The target is S-adenosylmethionine decarboxylase from the Patescibacteria group, possibly a single domain of it.

Target sequence: MKSPRYHVIVDLTHAKPDVIRDQSRLEQFLKDIVTRVEMKIISGPTAVQGVPENPGLSAFAVLDYSHAAVHTFTEHDEVMIDIFSCKPFDREKARQAVLETFATPESDVRSQEIWWQSQTV

Starting minibinder sequence: SKLKSNVTREEMKLIVYLLIETYHYKKDYLAELEEELEEAGGEEAEQIKEDIDFMRFVIRRAYGIISYLIRYSNLSEEDKEFFYRMLNQ

A model of the two together, with the target as the first chain:
Amino acid sequence: MKSPRYHVIVDLTHAKPDVIRDQSRLEQFLKDIVTRVEMKIISGPTAVQGVPENPGLSAFAVLDYSHAAVHTFTEHDEVMIDIFSCKPFDREKARQAVLETFATPESDVRSQEIWWQSQTV
Amino acid sequence: SKLKSNVTREEMKLIVYLLIETYHYKKDYLAELEEELEEAGGEEAEQIKEDIDFMRFVIRRAYGIISYLIRYSNLSEEDKEFFYRMLNQ
């Protein structure tokens, strides 16, 4: 039996072009959001830059109860944030951090938060 | 082309492992939503359909991201084969 997981996924369009192309800004975002949800980074942030065929950045942090990831899609100015945690965290603070960092007035925001214990393997 | 990073092989293994684990958790959750839809009606059913649509979108993106990271990573060929099998289970 697996313990419950708390999961927040945020996807948005028309993200700030300069932010989603800037590795340092993505790494700083991960530090900021982790602090807001009262967690600690134990590894990272680390980042990888995509190849020309699939341009964008991915950044990751491993936390004391979870991990956080941000993936940018620079061909269409999109970003996806994913926080996966073994403990509850404040979703509104997480959403605010995402919106403050990436959103423009034109952004369409989709998100889902999950509290769920898988019954299967 | 290779991913541009200073991530060690051990760090990449941990990242890829965690992403794949989360990917399968998402697929399991999608199956739960699909079961819930069978018993739902009205506004509740419409909300579940929107959640399913978003989860399918997320799962598709996650698969692409993970496949991409494995392919262009600094992992050994043996580790790449292992993670591809784990992803496609």

All structures and binding outcomes here come from prediction, and nothing has been measured.

Trial 1 makes the mutation Tyr29Met in the binder's first helix, where the tyrosine packs against the target's Ile114 and Trp116. Introducing it is predicted to lower binding sharply, and the starting design remains the template. The variant has no reliable pose. Methionine is hydrophobic but flexible, and probably cannot replace a flat ring beside the tryptophan.

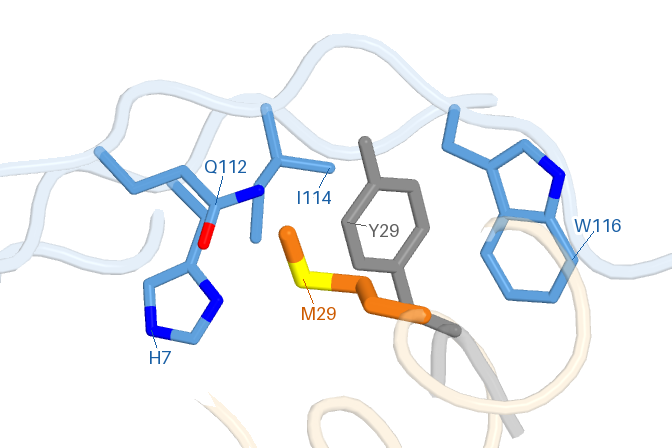
Tyr29Met overlaid on the template's pose, with the old side chain in gray, the new one in orange, and target His7, Gln112, Ile114 and Trp116 in blue. Dashes in these pictures mark polar contacts in a single prediction; the text goes by what most predictions agree on, which may be fewer bonds.

Trial 2 tries Tyr29Phe, removing only the hydroxyl from the ring that lies on target Ile114 and Trp116. This leaves predicted binding about as it was, and the template stays. Phe29 keeps that packing and adds target Gln112, while binder Asp28 gains a salt bridge to target Lys2. The hydroxyl appears dispensable.

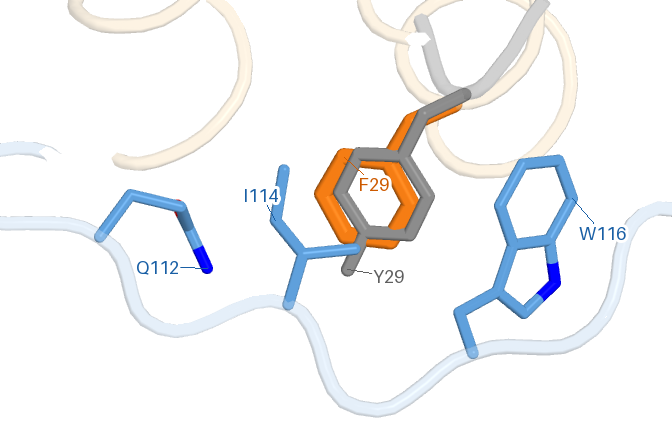
Tyr29Phe with target Gln112, Ile114 and Trp116.

Trial 3 makes Arg61His in the binder's second helix. The arginine forms salt bridges with target Asp11 and Glu78 and packs on Phe73 and Met80. With histidine in place, predicted binding is far weaker than for the template, which is kept. No dependable pose emerges. Shorter and mostly uncharged, histidine is probably unable to pair with the two acids.

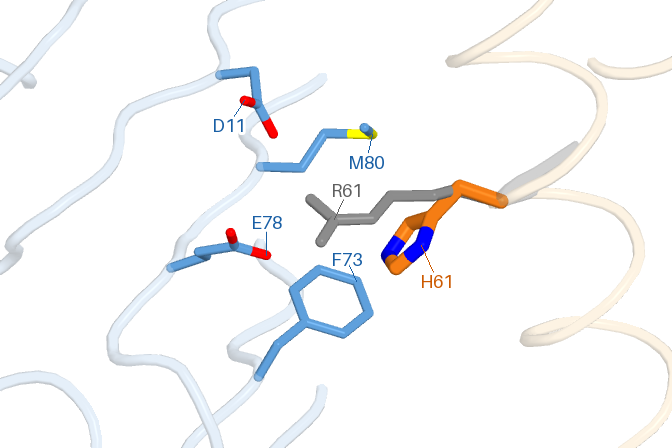
Arg61His overlaid on the template's pose, with target Asp11, Phe73, Glu78 and Met80.

Trial 4 makes Glu34Gln, at a first-helix position with no lasting target contact. The mutation is expected to leave binding intact and is not adopted. Gln34 also stays clear of the target, which likely explains why the charge matters little. Binder Ser1 slips off target Val51 at no apparent cost.

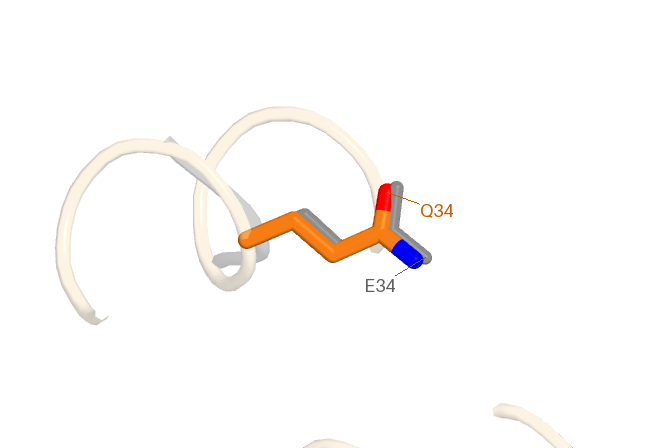
Glu34Gln, with no target residue near enough to draw.

Trial 5 combines Asp28Glu and Tyr68Met. Binder Asp28 packs on target Trp116, while binder Tyr68 lies on the target loop at Gly50, Val51 and Asn54 and hydrogen bonds to the Val51 backbone. Together the mutations boost predicted binding, and this variant becomes the template. Glu28 stays on Trp116 and adds a hydrogen bond to target Ser118. Met68 keeps the loop packing without the hydrogen bond. Glutamate's longer reach or methionine's adaptable shape could be responsible, but neither is tested alone.

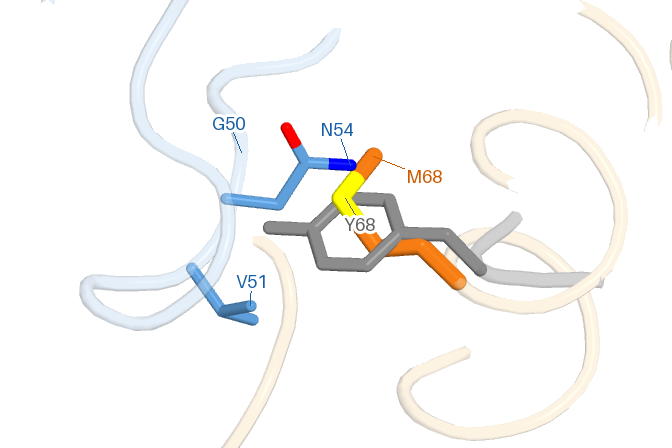
Tyr68Met with target Gly50, Val51 and Asn54.

Trial 6 reverses a charge with Glu32Lys, where the binder's glutamate rests on target Trp116. With lysine in place, modelled binding is about the same as for the template, which stands. Lys32 still packs on Trp116, binder Tyr25 picks up target Ile114, and binder Ser1 leaves target Val51. The contact at position 32 probably uses the side chain's carbon stretch, which both residues offer.

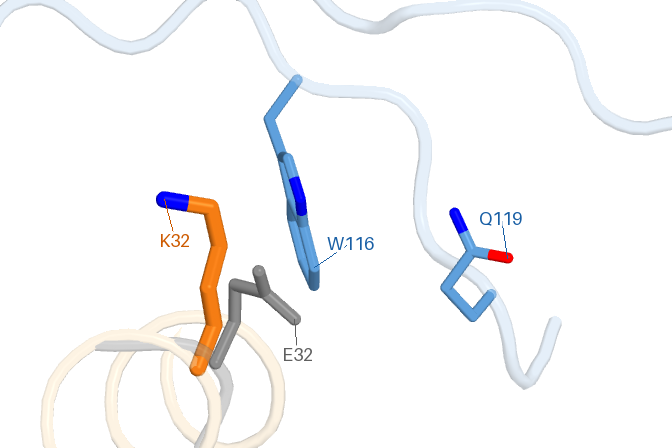
Glu32Lys with target Trp116 and Gln119.

Trial 7 pairs Tyr25Ser with Tyr29Lys. Binder Tyr25 packs on target Arg5, Phe84 and Trp116 and hydrogen bonds to the Trp116 backbone, while binder Tyr29 covers Ile114 and Trp116. Introducing both is predicted to lower binding greatly, so neither is kept. The binder cannot be placed with confidence. Losing both rings probably strips the cover from this hydrophobic patch, though the share of each mutation is unknown.

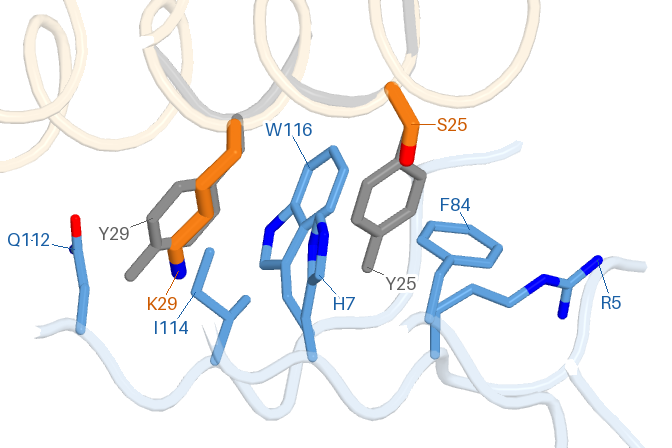
Tyr25Ser and Tyr29Lys overlaid on the template's pose, with target Arg5, Phe84, Ile114 and Trp116.

Trial 8 pairs Val7Ala with Tyr25Gly. Val7, in the binder's N-terminal loop, only grazes target Thr46, Ala47 and Val48, whereas Tyr25 sits on Arg5, Phe84 and Trp116. The pair leaves predicted binding much as it was, and the template is unchanged. Gly25 hardly reaches Trp116, and binder Glu28 and Glu32 lose their packing on it. Meanwhile Ala7 settles on Thr46, and binder Ser5 and Asn6 hydrogen bond to the Ala47 backbone. Either these gains offset the losses or Tyr25 matters less than its contacts suggest. The latter would point to Tyr29Lys as the main problem in trial 7.

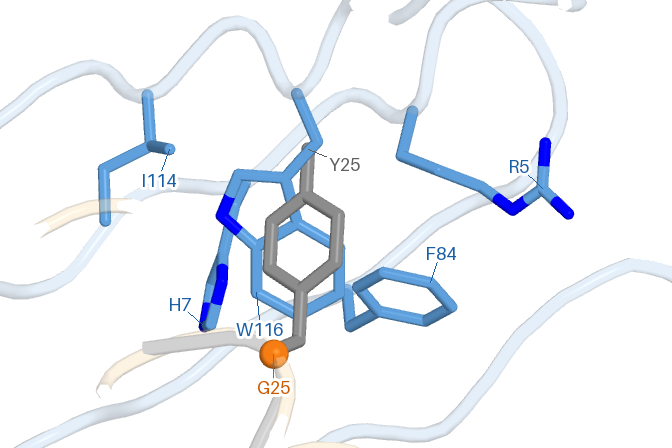
Tyr25Gly with target Arg5, Phe84 and Trp116.

Trial 9 makes Tyr72Leu, at a binder residue that packs on target Val51. With leucine in place, predicted binding is weaker than for the template, and the mutation is dropped. Leu72 still touches Val51, binder Ser1 loses it, and binder Leu14 and Leu18 gain packing on target Val62. These contacts do not clearly explain the decline, although the larger ring may cover the target loop better.

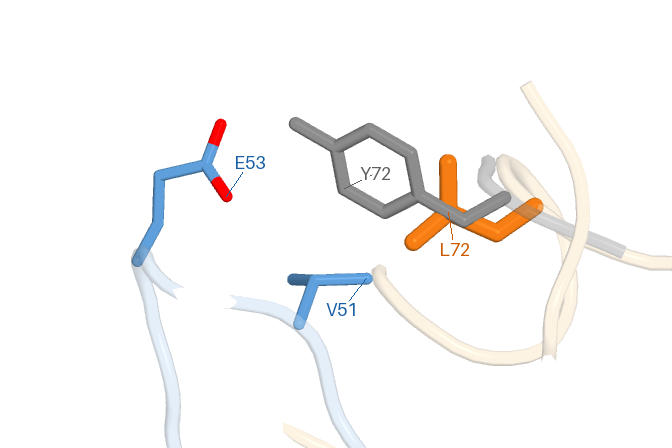
Tyr72Leu with target Val51 and Glu53.

Trial 10 combines Ile15Leu and Glu28Ser. Binder Ile15 packs on target Phe60, and binder Glu28 touches Trp116 and hydrogen bonds to Ser118. Introducing the pair is expected to lower binding substantially, and the template stays. Leu15 reaches both Phe60 and Val62, but Ser28 makes no stable contact. Binder Leu19 comes off Phe60, binder Tyr25 loses its hydrogen bond to Trp116 while gaining Ile114, and the salt bridge from binder Asp53 to target Arg110 disappears. The first helix may sit differently, and either mutation could be the cause.

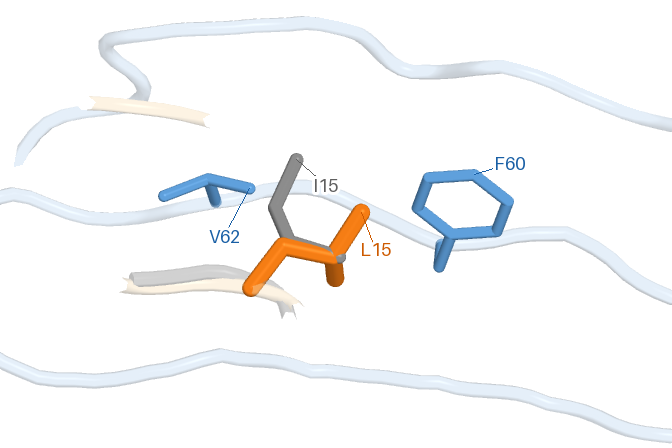
Ile15Leu with target Phe60 and Val62, the template overlaid on the variant's pose.

Trial 11 makes Ser5Ala in the binder's N-terminal loop, where the serine lies against target Val48. This leaves computed binding essentially as it was, and it is not carried forward. Ala5 keeps the contact, and binder Val7 and Ile15 gain packing on target Thr46. A small side chain seems sufficient, with or without a hydroxyl.

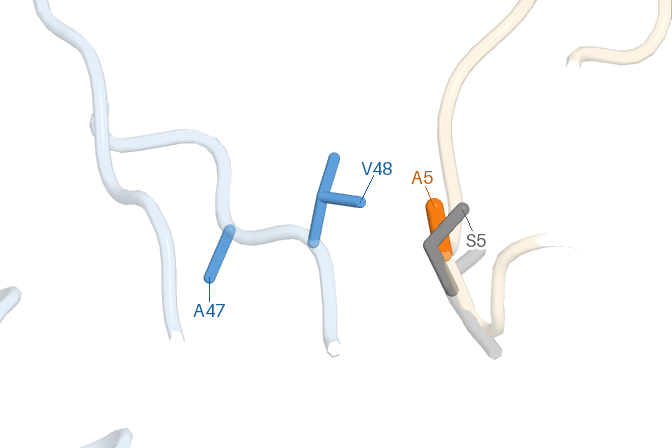
Ser5Ala with target Ala47 and Val48.

Trial 12 combines Met55Tyr and Tyr72Ile in the binder's second helix, where Met55 packs on target Ile9 and Tyr72 on target Val51. With both in place, predicted binding is much weaker than for the template, and both are discarded. No trustworthy pose is found. Tyrosine may be too bulky over Ile9, and isoleucine may share leucine's shortcoming at position 72, but the effects cannot be separated.

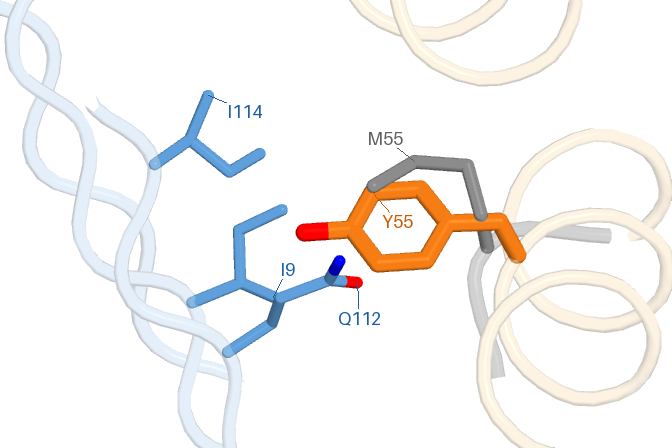
Met55Tyr overlaid on the template's pose, with target Ile9, Gln112 and Ile114.

Trial 13 returns to Tyr29Phe, now alongside Glu28 and Met68, with the tyrosine still on target Ile114 and Trp116. Introducing it is predicted to raise binding, and the variant becomes the template. Phe29 again adds target Gln112, binder Thr22 packs on target His7, and binder Glu32 hydrogen bonds to Trp116. The hydrogen bonds from binder Tyr25 to Trp116 and binder Glu28 to Ser118 are lost, as is binder Asp53's salt bridge to Arg110. Since the same mutation was neutral in trial 2, its benefit may depend on the other changes, though the contacts do not show how.

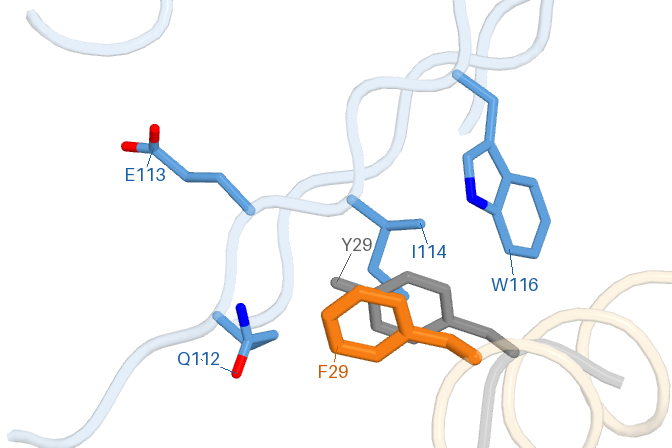
Tyr29Phe with target Gln112, Glu113, Ile114 and Trp116.

Trial 14 pairs Phe54Ile with Met68Phe. Binder Phe54 spreads across target Asp11, Arg110, Ser111 and Gln112, and binder Met68 lies on Gly50, Val51 and Asn54. The pair reduces predicted binding severely, and the template is retained. The modelled pose is unreliable. Position 68 held a ring in the starting design, so suspicion falls more on isoleucine covering less of the sheet than Phe54, although no variant isolates it.

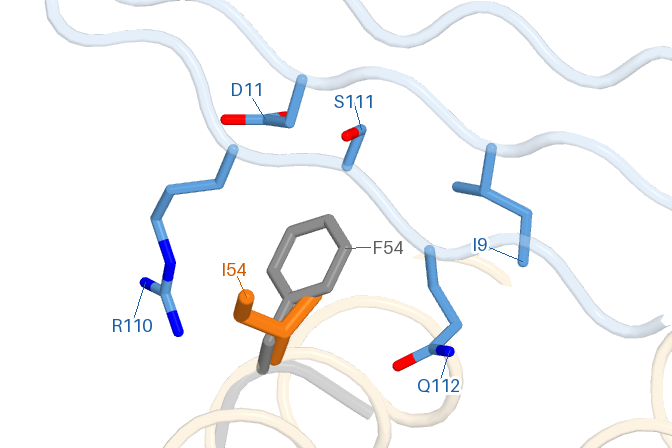
Phe54Ile overlaid on the template's pose, with target Ile9, Asp11, Arg110, Ser111 and Gln112.

Trial 15 makes Glu44Arg, at a second-helix position with no persistent target contact. With arginine in place, predicted binding is about the same as for the template, which is kept. Arg44 does not engage the target either, which is probably why either charge is tolerated.

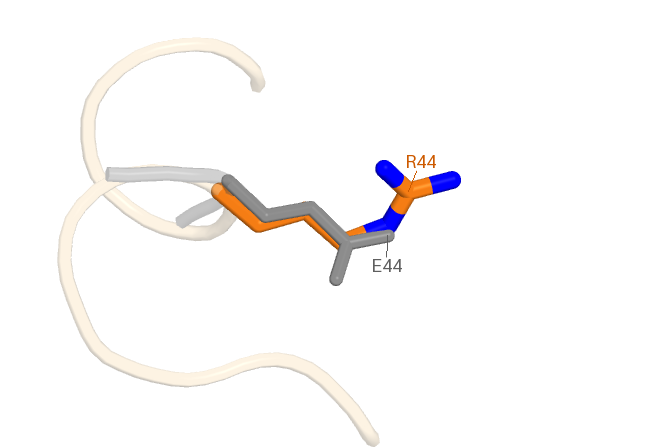
Glu44Arg, with no target residue near enough to draw.

Trial 16 makes Phe29Asp, replacing the binder ring that packs on target Gln112, Ile114 and Trp116. Introducing aspartate is predicted to lower binding drastically, and the template stands. No credible pose results. A short, charged side chain is likely a poor match for the nonpolar surface of Ile114 and Trp116.

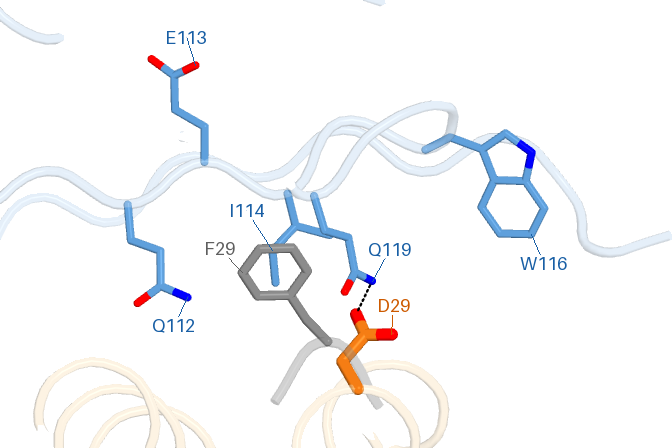
Phe29Asp overlaid on the template's pose, with target Gln112, Ile114 and Trp116.

The best design overall comes from trial 13 and carries Asp28Glu, Tyr29Phe and Tyr68Met. Its interface is modelled confidently, and it is predicted to bind better than the starting design.

Final sequence: SKLKSNVTREEMKLIVYLLIETYHYKKEFLAELEEELEEAGGEEAEQIKEDIDFMRFVIRRAYGIISMLIRYSNLSEEDKEFFYRMLNQ

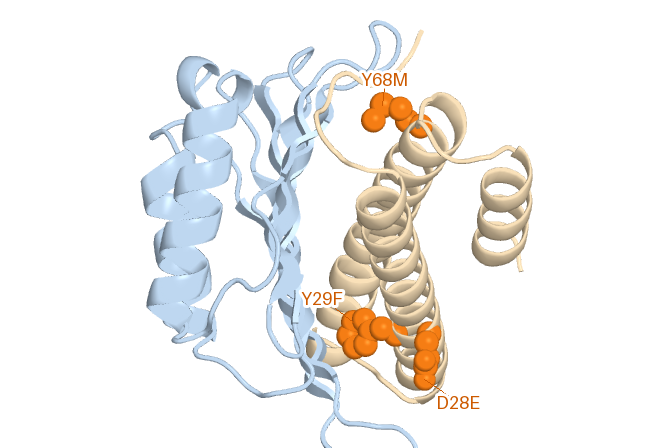
The final complex, with the target in pale blue, the binder in pale orange, and side chains that differ from the start as orange spheres.

The predictions favor a binder that lays hydrophobic side chains across the target's sheet and pairs charges with its acids. The clearest preferences are an aromatic ring at binder position 29, against target Ile114 and Trp116, and arginine at 61, reaching target Asp11 and Glu78. Phenylalanine does best at 29 when Glu28 and Met68 are present. At the target's Val51 loop, tyrosine is preferred at binder position 72, and methionine suits 68.

Evidence from paired mutations, which is less certain, supports keeping binder Ile15 on target Phe60, Glu28 beside Trp116 and Arg5, Phe54 on the Arg110 to Gln112 strand, and Met55 on Ile9. Binder Lys26 also forms a salt bridge with target Asp82, but is never varied. Binder positions 5, 32, 34 and 44 tolerate the substitutions tried, as does 25 when glycine comes with Ala7. The changes to avoid, on these predictions, are a non-aromatic residue at 29, histidine at 61, and a smaller aliphatic side chain at 72.